# Fitting a minibinder to a Bacillota DNA-binding protein

How do you cover a surface where oily side chains, charged groups and exposed backbone lie side by side? Burying hydrocarbon is generally favorable, but a polar group that gives up its water needs a new partner. This is the problem posed by our target, a DNA-binding protein from a Bacillota bacterium, possibly just one domain of it.

Target sequence: MSLKINIHHIREDKSGQIKGQFSIRPQELDLPAPKDIWHPLIFDFVCTNAGDLYVLEGKLKSRTSHQCSRCLLPVEIPLEVDVHEQFSRHPDKEDEDIHHFIGDEIDIAEVLRENVILSLPIKPLCSPDCRGLCPHCGTDLNQASCDCKPQSVDPRLAVLEKLISK

Starting binder, 72 residues: NKIEKVLKFYSKILLFLIEIKKNPKNKKISRKLRLAYFKFKFLLESLDPKLKKFFLDRIEEIFERYERRRRQ

Co-folded model of the target and the binder:
Amino acid sequence: MSLKINIHHIREDKSGQIKGQFSIRPQELDLPAPKDIWHPLIFDFVCTNAGDLYVLEGKLKSRTSHQCSRCLLPVEIPLEVDVHEQFSRHPDKEDEDIHHFIGDEIDIAEVLRENVILSLPIKPLCSPDCRGLCPHCGTDLNQASCDCKPQSVDPRLAVLEKLISK
Amino acid sequence: NKIEKVLKFYSKILLFLIEIKKNPKNKKISRKLRLAYFKFKFLLESLDPKLKKFFLDRIEEIFERYERRRRQ
């Protein structure tokens, strides 16, 4: 339910560890939505008291659905993320890699969200050979052909090109 | 309207790219840029396929170049 690690039992135990697993619904992380994610994310972790820091290490596993960048059909891609993050009650303003927390509970939701987003594929493809969609009519060129002329220009694209050109 | 939102967001991504060139090792800016990239791709869902492909082609090319430089 809660994405928090209670470190009370290891607060005074340097090198003490808390091990566990979270089964996380994608909604709990507010992930950028691929349309058809329904698999829970499984996070196996160890949290260690390293003295002035608590070190979170683990593996986050799931499956994601993305749209193919060329034909827009769904592509299912496995998600496997190694997580290594540091937490402190006494954050050093000069060290942005150390997360702040208060009390005996470390909230890991945002850290997990960021680790997932950073692992997502930039250009998912259903196949290396995907031919994509016809830019004029939208026909899936992997399945069919169309009689659109190669030099057809959508007037909206000409206007947009002028607006974004540098 | 939908196209105006897309253009505004596209400009925001270009501004992030400028910031990253100033501070290429800054993980916070790199994280924000990657988040903005995926939010932008989601926003494209509101467009017809031709407009979606137009923006997708441009943003993916820019990001592939950025990712290639970052790995160097």
């Amino acid at each position: 339910m809660s994405l928090k690690i209670n470190i009370h039992h290891i607060r005074e135990d340097k090198s003490g560890q808390i091990k566990g697993q979270f089964s996380i619904r994608p909604q709990e992380l507010d992930l950028p939505a691929p349309k058809d994610i329904w698999h829970p994310l499984i996070f196996d972790f160890v949290c260690t008291n390293a003295g002035d820091l608590y070190v979170l290490e683990g593996k986050l596993k799931s499956r994601t659905s993305h749209q193919c960048s060329r034909c827009l059909l769904p592509v299912e891609i496995p998600l496997e993320v190694d997580v290594h993050e540091q937490f402190s009650r006494h954050p050093d303003k000069e060290d942005e890699d150390i997360h702040h927390f208060i009390g005996d509970e470390i909230d890991i939701a945002e850290v997990l969200r960021e680790n997932v987003i950073l692992s997502l594929p930039i250009k998912p493809l259903c196949s290396p050979d995907c031919r994509g969609l016809c830019p004029h009519c939208g026909t899936d060129l992997n399945q069919a052909s169309c009689d659109c002329k190669p030099q057809s220009v959508d007037p909206r694209l000409a206007v947009l090109e002028k607006l974004i050109s540098k | 309207n939908k196209i105006e939102k897309v253009l505004k967001f596209y400009s925001k991504i270009l501004l992030f790219l400028i910031e990253i060139k100033k501070n290429p090792k800054n993980k916070k800016i790199s994280r924000k840029l990657r988040l903005a990239y995926f939010k932008f791709k989601f926003l494209l869902e509101s467009l017809d396929p031709k407009l979606k492909k137009f923006f997708l082609d441009r943003i993916e090319e820019i990001f592939e170049r950025y990712e290639r430089r970052r790995r160097q």

Every structure and effect on binding here comes from computation, not experiment.

The binder has three helices. Helix 2 lies along the target's Glu114 to Ile122 stretch, while helices 1 and 3 meet the target helix bearing Leu160 and Ile164. Helix 3 also reaches several target loops. Each step mutates the best design so far, called the reference, and is judged against it.

## Step 1: L14M/F38N/F63Y

Can you tell whether L14M/F38N/F63Y compromises binding?

Prediction: Yes, binding is compromised, and the reference stays.

The binder's Phe38 rests against target Pro32 and Leu120, its Phe63 meets target Ile122, and its Leu14 has no lasting contact. The variant cannot be placed reliably. Putting polar asparagine on a nonpolar patch is a plausible cause, but any of the mutations could contribute.

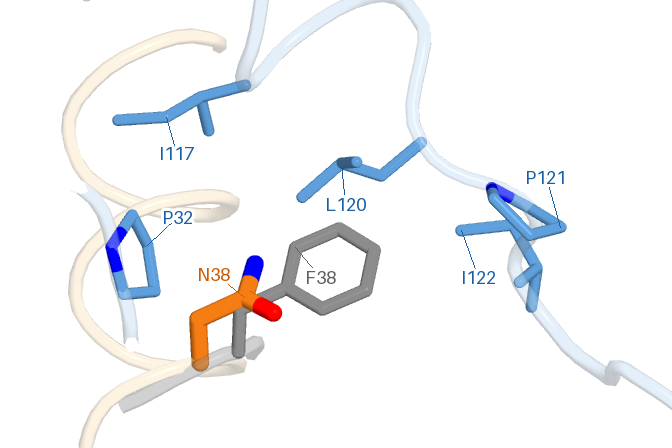
F38N laid onto the reference pose, with the old side chain gray, the new one orange, and target residues including Pro32 and Leu120 blue. Only one of the repeated predictions is pictured each time, with dashes for its possible hydrogen bonds; the text counts only contacts that most of the models share.

## Step 2: K53L/R58L

How would you rate K53L/R58L as a change to binding?

Prediction: Beneficial, most likely. The variant becomes the reference.

On binder helix 3, Lys53 only grazes target Leu133, whereas Leu53 nestles against target Arg70, Leu72 and Leu133. Binder Leu58 keeps arginine's contact with target Ile164 but gives up its salt bridge to Glu161. Elsewhere, binder Leu7 gains target Ile164, and binder Glu45 loses its bridge to target Lys35. The added packing appears to outweigh the lost charge pairs.

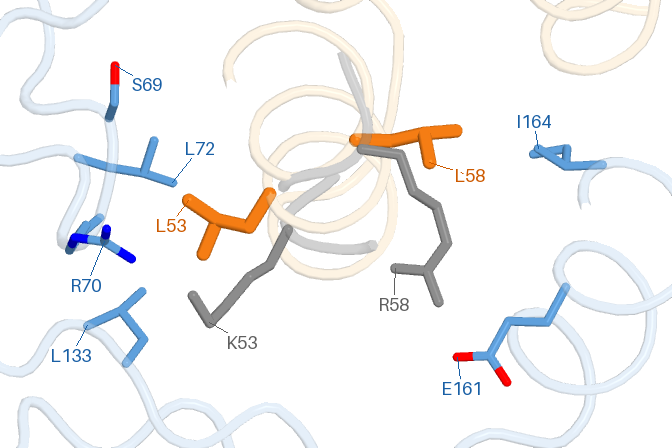
K53L/R58L with target Arg70, Leu72, Leu133, Glu161 and Ile164.

## Step 3: E45L/L53I/L56W

Will the target be bound less tightly after E45L/L53I/L56W?

Prediction: Yes, far less tightly. The mutations are dropped.

In the reference, binder Glu45 sits near the like-charged target Asp36, and binder Leu56 brushes target Ser69. No dependable pose emerges for the variant. Tryptophan may be too bulky, or isoleucine may branch awkwardly for the patch that binder Leu53 fills.

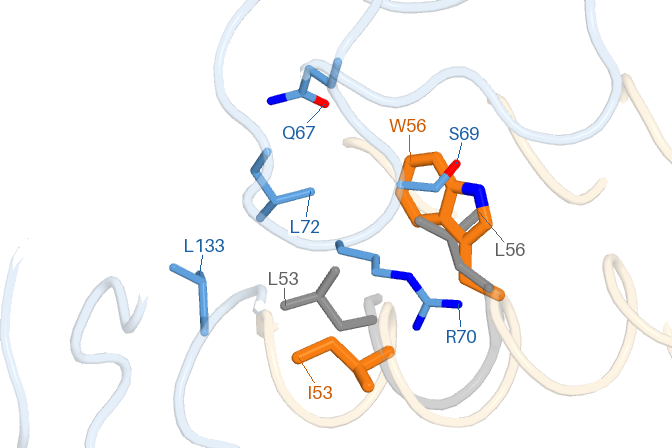
L53I/L56W laid onto the reference pose, near target Ser69, Arg70, Leu72 and Leu133.

## Step 4: L44A

Should the L44A variant be considered a downgrade?

Prediction: Yes, a downgrade, so leucine stays.

Leu44, on binder helix 2, makes no persistent target contact, and the variant's placement is uncertain. Contacts do not explain the loss; perhaps leucine supports the binder's own fold.

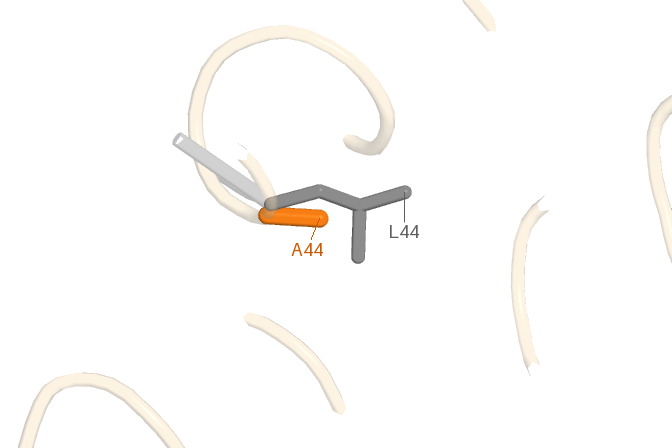
L44A laid onto the reference pose, with no target residue near enough to draw.

## Step 5: Y37N

Is Y37N likely to strengthen binding?

Prediction: No, it probably weakens it. Tyrosine is retained.

Binder Tyr37 both leans on target Ile122 and hydrogen-bonds to its backbone. Asparagine can also form hydrogen bonds, but probably lacks the reach and surface to do both jobs. There is no trustworthy variant pose to confirm this.

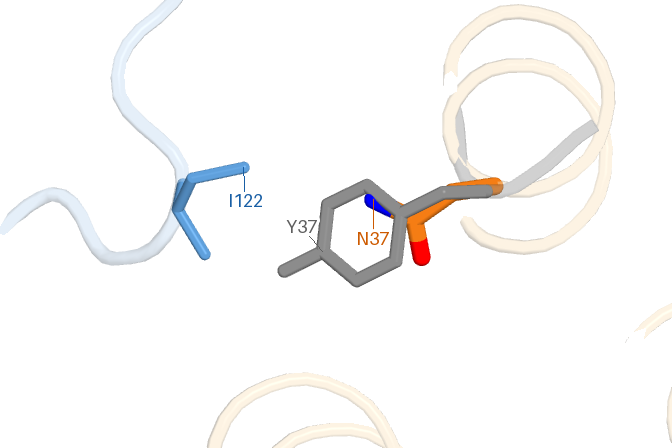
Y37N laid onto the reference pose, beside target Ile122.

## Step 6: R31I/E45K/K50F

Will R31I/E45K/K50F let the binder engage the target more strongly?

Prediction: Yes, more strongly. All three mutations are carried forward.

Binder Ile31 trades arginine's salt bridge with target Glu114 for packing across Glu114, Ile117 and Leu118. E45K removes a negative charge near target Asp36. Binder Phe50 loses lysine's hydrogen bond to the target's His136 backbone, but covers that loop from Pro135 to Gly138.

The pose also shifts. Among other changes, binder Lys27 gains a salt bridge to target Glu85, while binder Phe42 leaves target Pro32. No single mutation can take the credit.

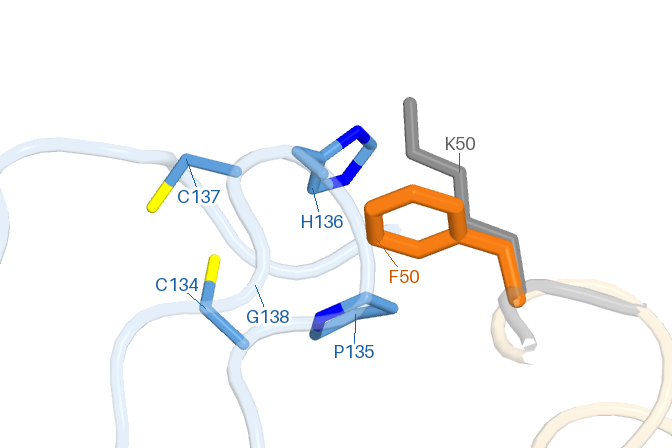
K50F beside target Cys134 to Gly138, with the old binder laid onto the new pose.

## Step 7: Y10W/K27F

Does Y10W/K27F compromise binding?

Prediction: It does, and the reference is unchanged.

Binder Lys27 forms salt bridges with target Glu85 and Glu114. Phenylalanine lies against target Glu114 and Leu118 but cannot complement the acids, which may explain the loss. Meanwhile, binder Tyr10 skims target Leu160, whereas tryptophan finds no regular partner.

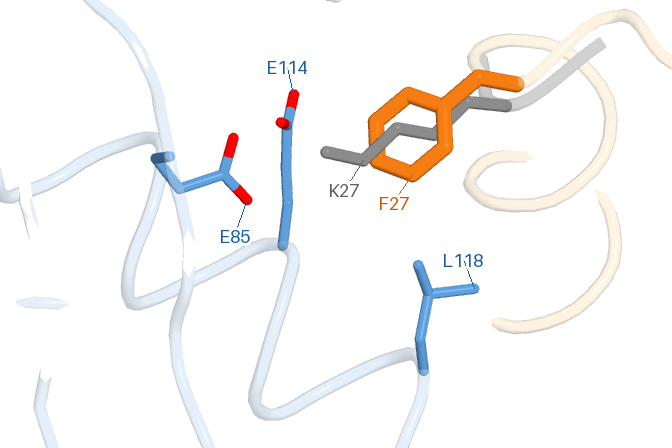
K27F with target Glu85, Glu114 and Leu118.

## Step 8: I59A

How does I59A rate as a modification?

Prediction: Harmful to binding, most likely. It is not kept.

Neither side chain at binder position 59 stays in touch with the target. Yet binder Lys27, Glu64 and Glu67 lose their packing with target Leu118, Lys123 and Ile122, respectively. Isoleucine may help hold the binder's helices in register.

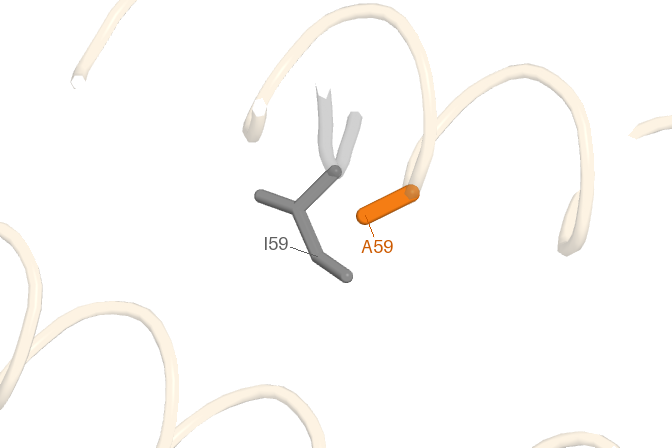
I59A, with no target residue close enough to show.

## Step 9: L53F/I62L

Will L53F/I62L leave the target less tightly bound?

Prediction: Yes, less tightly. The reference stands.

Binder Phe53 meets the same target residues as leucine, and binder Leu62 firms up a marginal contact with target Ile164. However, binder Lys27 loses target Glu85 and Leu118, and binder Phe50 loses target Gly138. A change accommodated locally may nudge distant contacts apart.

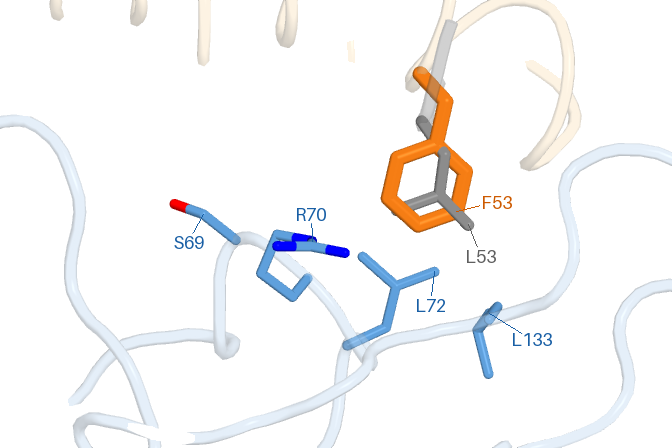
L53F with target Ser69, Arg70, Leu72 and Leu133.

## Step 10: F50I

Would you call F50I a downgrade from the reference?

Prediction: No, an upgrade, and it becomes the new reference.

Near the start of binder helix 3, Ile50 lets go of target His136, keeps Pro135, Cys137 and Gly138, and adds Asp154 and Leu157. Its compact, branched shape seems to fit between the target's loop and helix better than a flat ring. Binder Pro49 also picks up target Leu72.

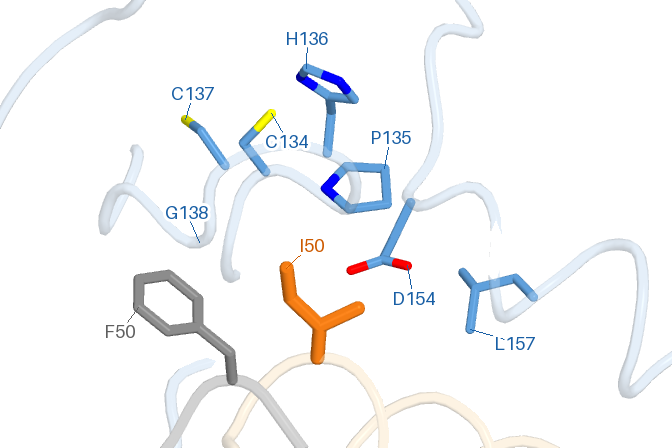
F50I with target Cys134 to Gly138, Asp154 and Leu157.

## Step 11: R34M/E60M

Is binding likely to be stronger with R34M/E60M?

Prediction: No, the change is probably neutral, and it is not adopted.

Binder Arg34 hydrogen-bonds to the backbone of target Ile117, Leu118 and Leu120; methionine retains only packing against Ile117. Binder Met60 replaces glutamate's hydrogen bond to target Ser69 with packing, and still meets Ile122 and Lys123. A loss at one position might offset a gain at the other, or both effects might be small.

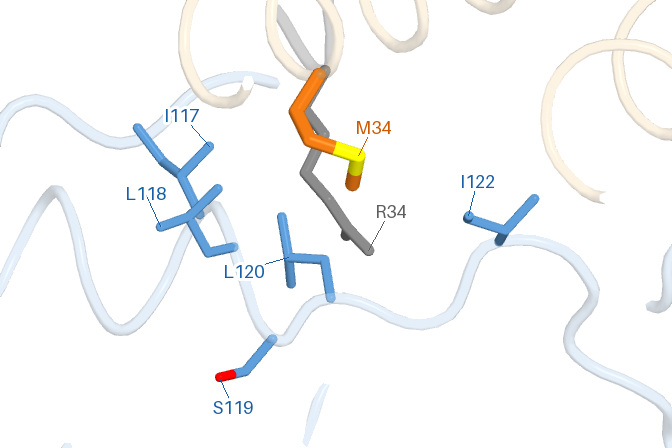
R34M with target Ile117, Leu118, Leu120 and Ile122.

## Step 12: E60I/E67D

Does E60I/E67D let the binder hold the target more strongly?

Prediction: Yes, more strongly. Both mutations join the reference.

Binder Ile60 stays against target Ile122 and Lys123 without glutamate's hydrogen bond to Ser69. The shorter binder Asp67 no longer reaches target Ile122. Lost contacts alone do not explain a gain. Isoleucine may be cheaper to bury than a charged group, though neither mutation is tested alone.

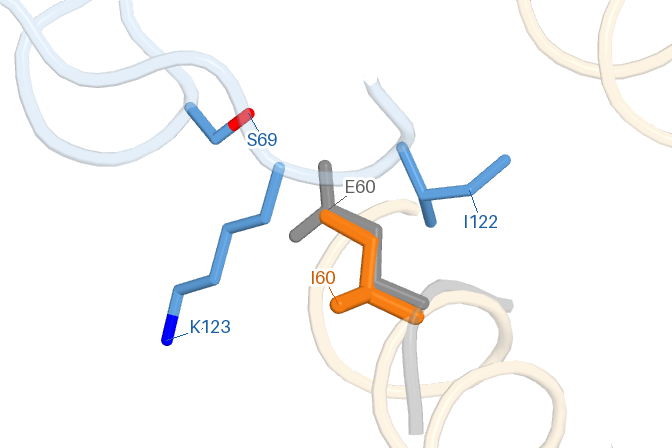
E60I with target Ser69, Ile122 and Lys123.

## Step 13: Y10L/I50F

Would you expect Y10L/I50F to compromise binding?

Prediction: Yes, binding suffers. Neither mutation is kept.

Binder position 10 only grazes the target with either residue. The restored binder Phe50 holds just Pro135 of the target patch that isoleucine covers, and binder Asp48 loses its salt bridge to target Arg156. This agrees with step 10, although Y10L may contribute.

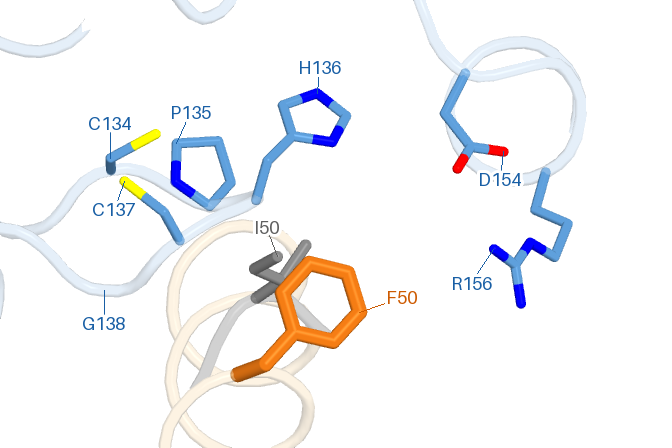
I50F with target Cys134 to Gly138, Asp154 and Arg156.

## Step 14: K52Q

What rating would you give K52Q for binding?

Prediction: Neutral, most likely. The reference keeps lysine.

At binder position 52, both residues hydrogen-bond to target Gln67 and rest on Leu72. A long polar side chain seems sufficient, with or without a charge.

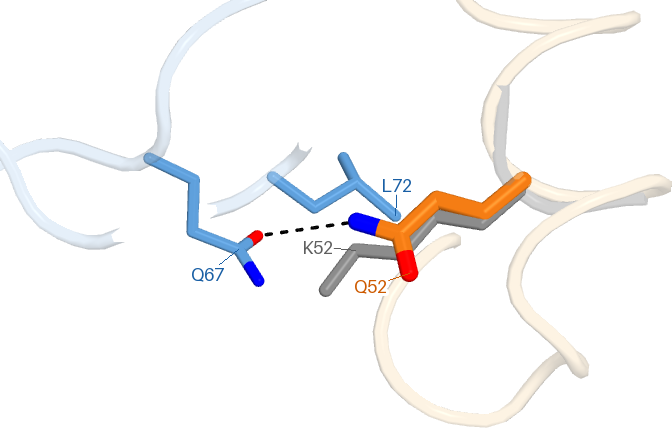
K52Q with target Gln67 and Leu72.

## Step 15: Y37W/F63Y

Is the target held less tightly after Y37W/F63Y?

Prediction: Yes, much less tightly. The variant is set aside.

Binder Tyr37 and Phe63 converge on target Ile122 from different helices. Tryptophan removes the hydroxyl from one site and adds bulk, while tyrosine brings a hydroxyl to the other. Either could spoil a close fit, but the variant has no reliable pose to inspect.

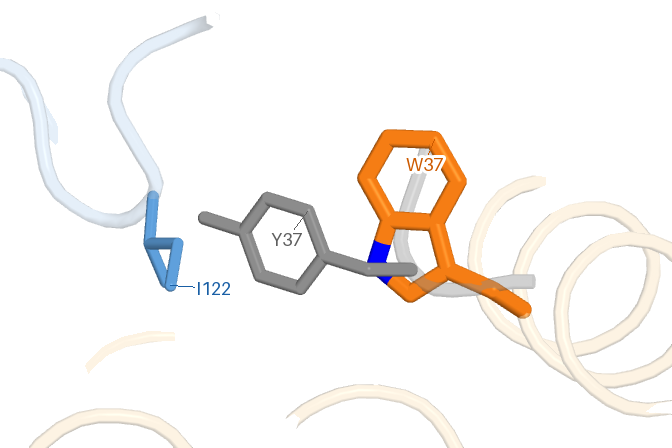
Y37W beside target Ile122.

## Step 16: I3Q/I31A/F38K

Should we count I3Q/I31A/F38K as a downgrade?

Prediction: Yes, a large one. The reference remains.

Binder Ile3 hardly reaches target Leu160, but binder Ile31 and Phe38 cover largely nonpolar target surface. Alanine offers less coverage, and lysine would bring a charge toward target Pro32 and Leu120. These explanations are tentative, since the variant's position is unresolved.

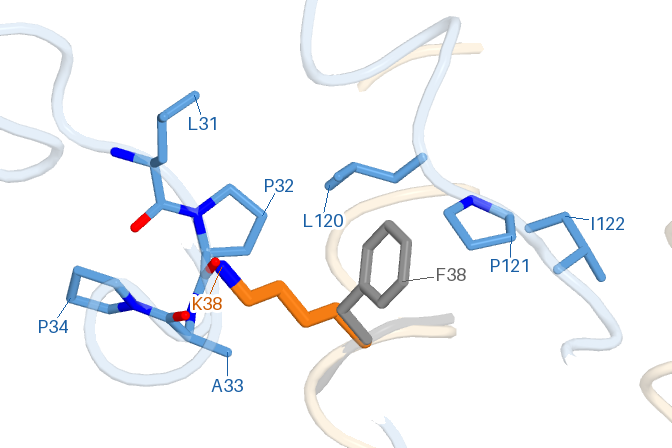
F38K laid onto the reference pose, near target Pro32, Leu120, Pro121 and Ile122.

## Step 17: L53D/F54Y

Is L53D/F54Y likely to make binding stronger?

Prediction: No, it probably weakens it greatly. Both mutations are discarded.

Binder Asp53 abandons target Arg70, Leu72 and Leu133, forming no salt bridge despite the nearby arginine. Binder Tyr54 preserves phenylalanine's contacts with target Leu157, Leu160, Glu161 and Ile164. Aspartate is therefore the likelier cause, although the added hydroxyl could also carry a cost.

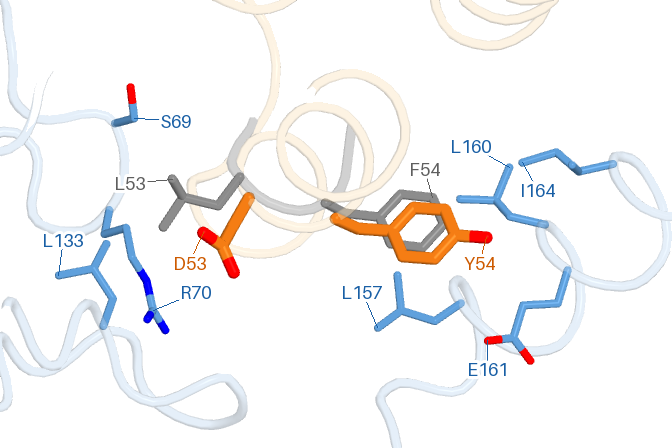
L53D/F54Y with target Arg70, Leu133, Leu157, Leu160, Glu161 and Ile164.

## The resulting design

The best design is the one from step 12, predicted to bind far better than the start. It carries R31I/E45K/K50I/K53L/R58L/E60I/E67D.

Final sequence: NKIEKVLKFYSKILLFLIEIKKNPKNKKISIKLRLAYFKFKFLLKSLDPILKLFFLDLIIEIFERYDRRRRQ

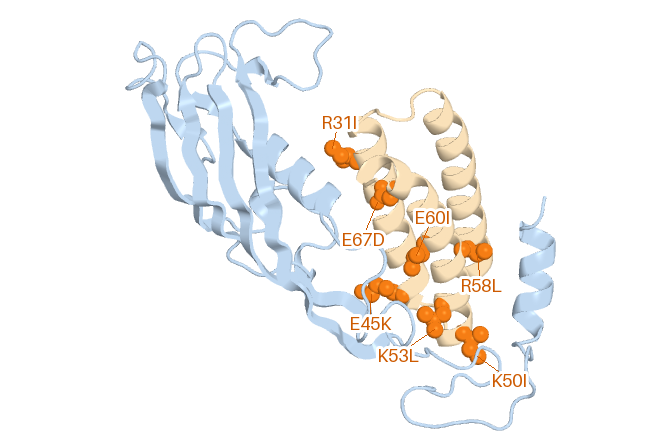
The final complex, with the target pale blue, the binder pale orange, and side chains that differ from the start as orange spheres.

## What this target wants from a binder

The predictions favor medium-sized aliphatic side chains at several initially charged positions. The clearest case is binder Ile50, between the target's Pro135 loop and Leu157. Grouped mutations also support binder Leu53 against target Leu72 and Leu133, binder Ile31 against target Ile117 and Leu118, and binder Ile60 against target Ile122.

The favored designs keep their interface rings: binder Tyr37 and Phe63 around target Ile122, binder Phe38 on target Pro32 and Leu120, and binder Phe54 and Phe55 on the target's Leu160 helix. Among polar residues, they keep a positive binder Lys27 near target Glu85, while binder position 52 accepts lysine or glutamine. Binder Arg34 bonds to exposed target backbone, though it is not shown to be essential.

The predictions argue against replacing Tyr37 with asparagine, returning phenylalanine to position 50, or trimming binder Leu44 and Ile59 to alanine, even though those two lie off the interface. With less certainty, because the mutations come in groups, they also discourage polar residues at binder position 38, tyrosine at 63, and aspartate, isoleucine or phenylalanine at 53.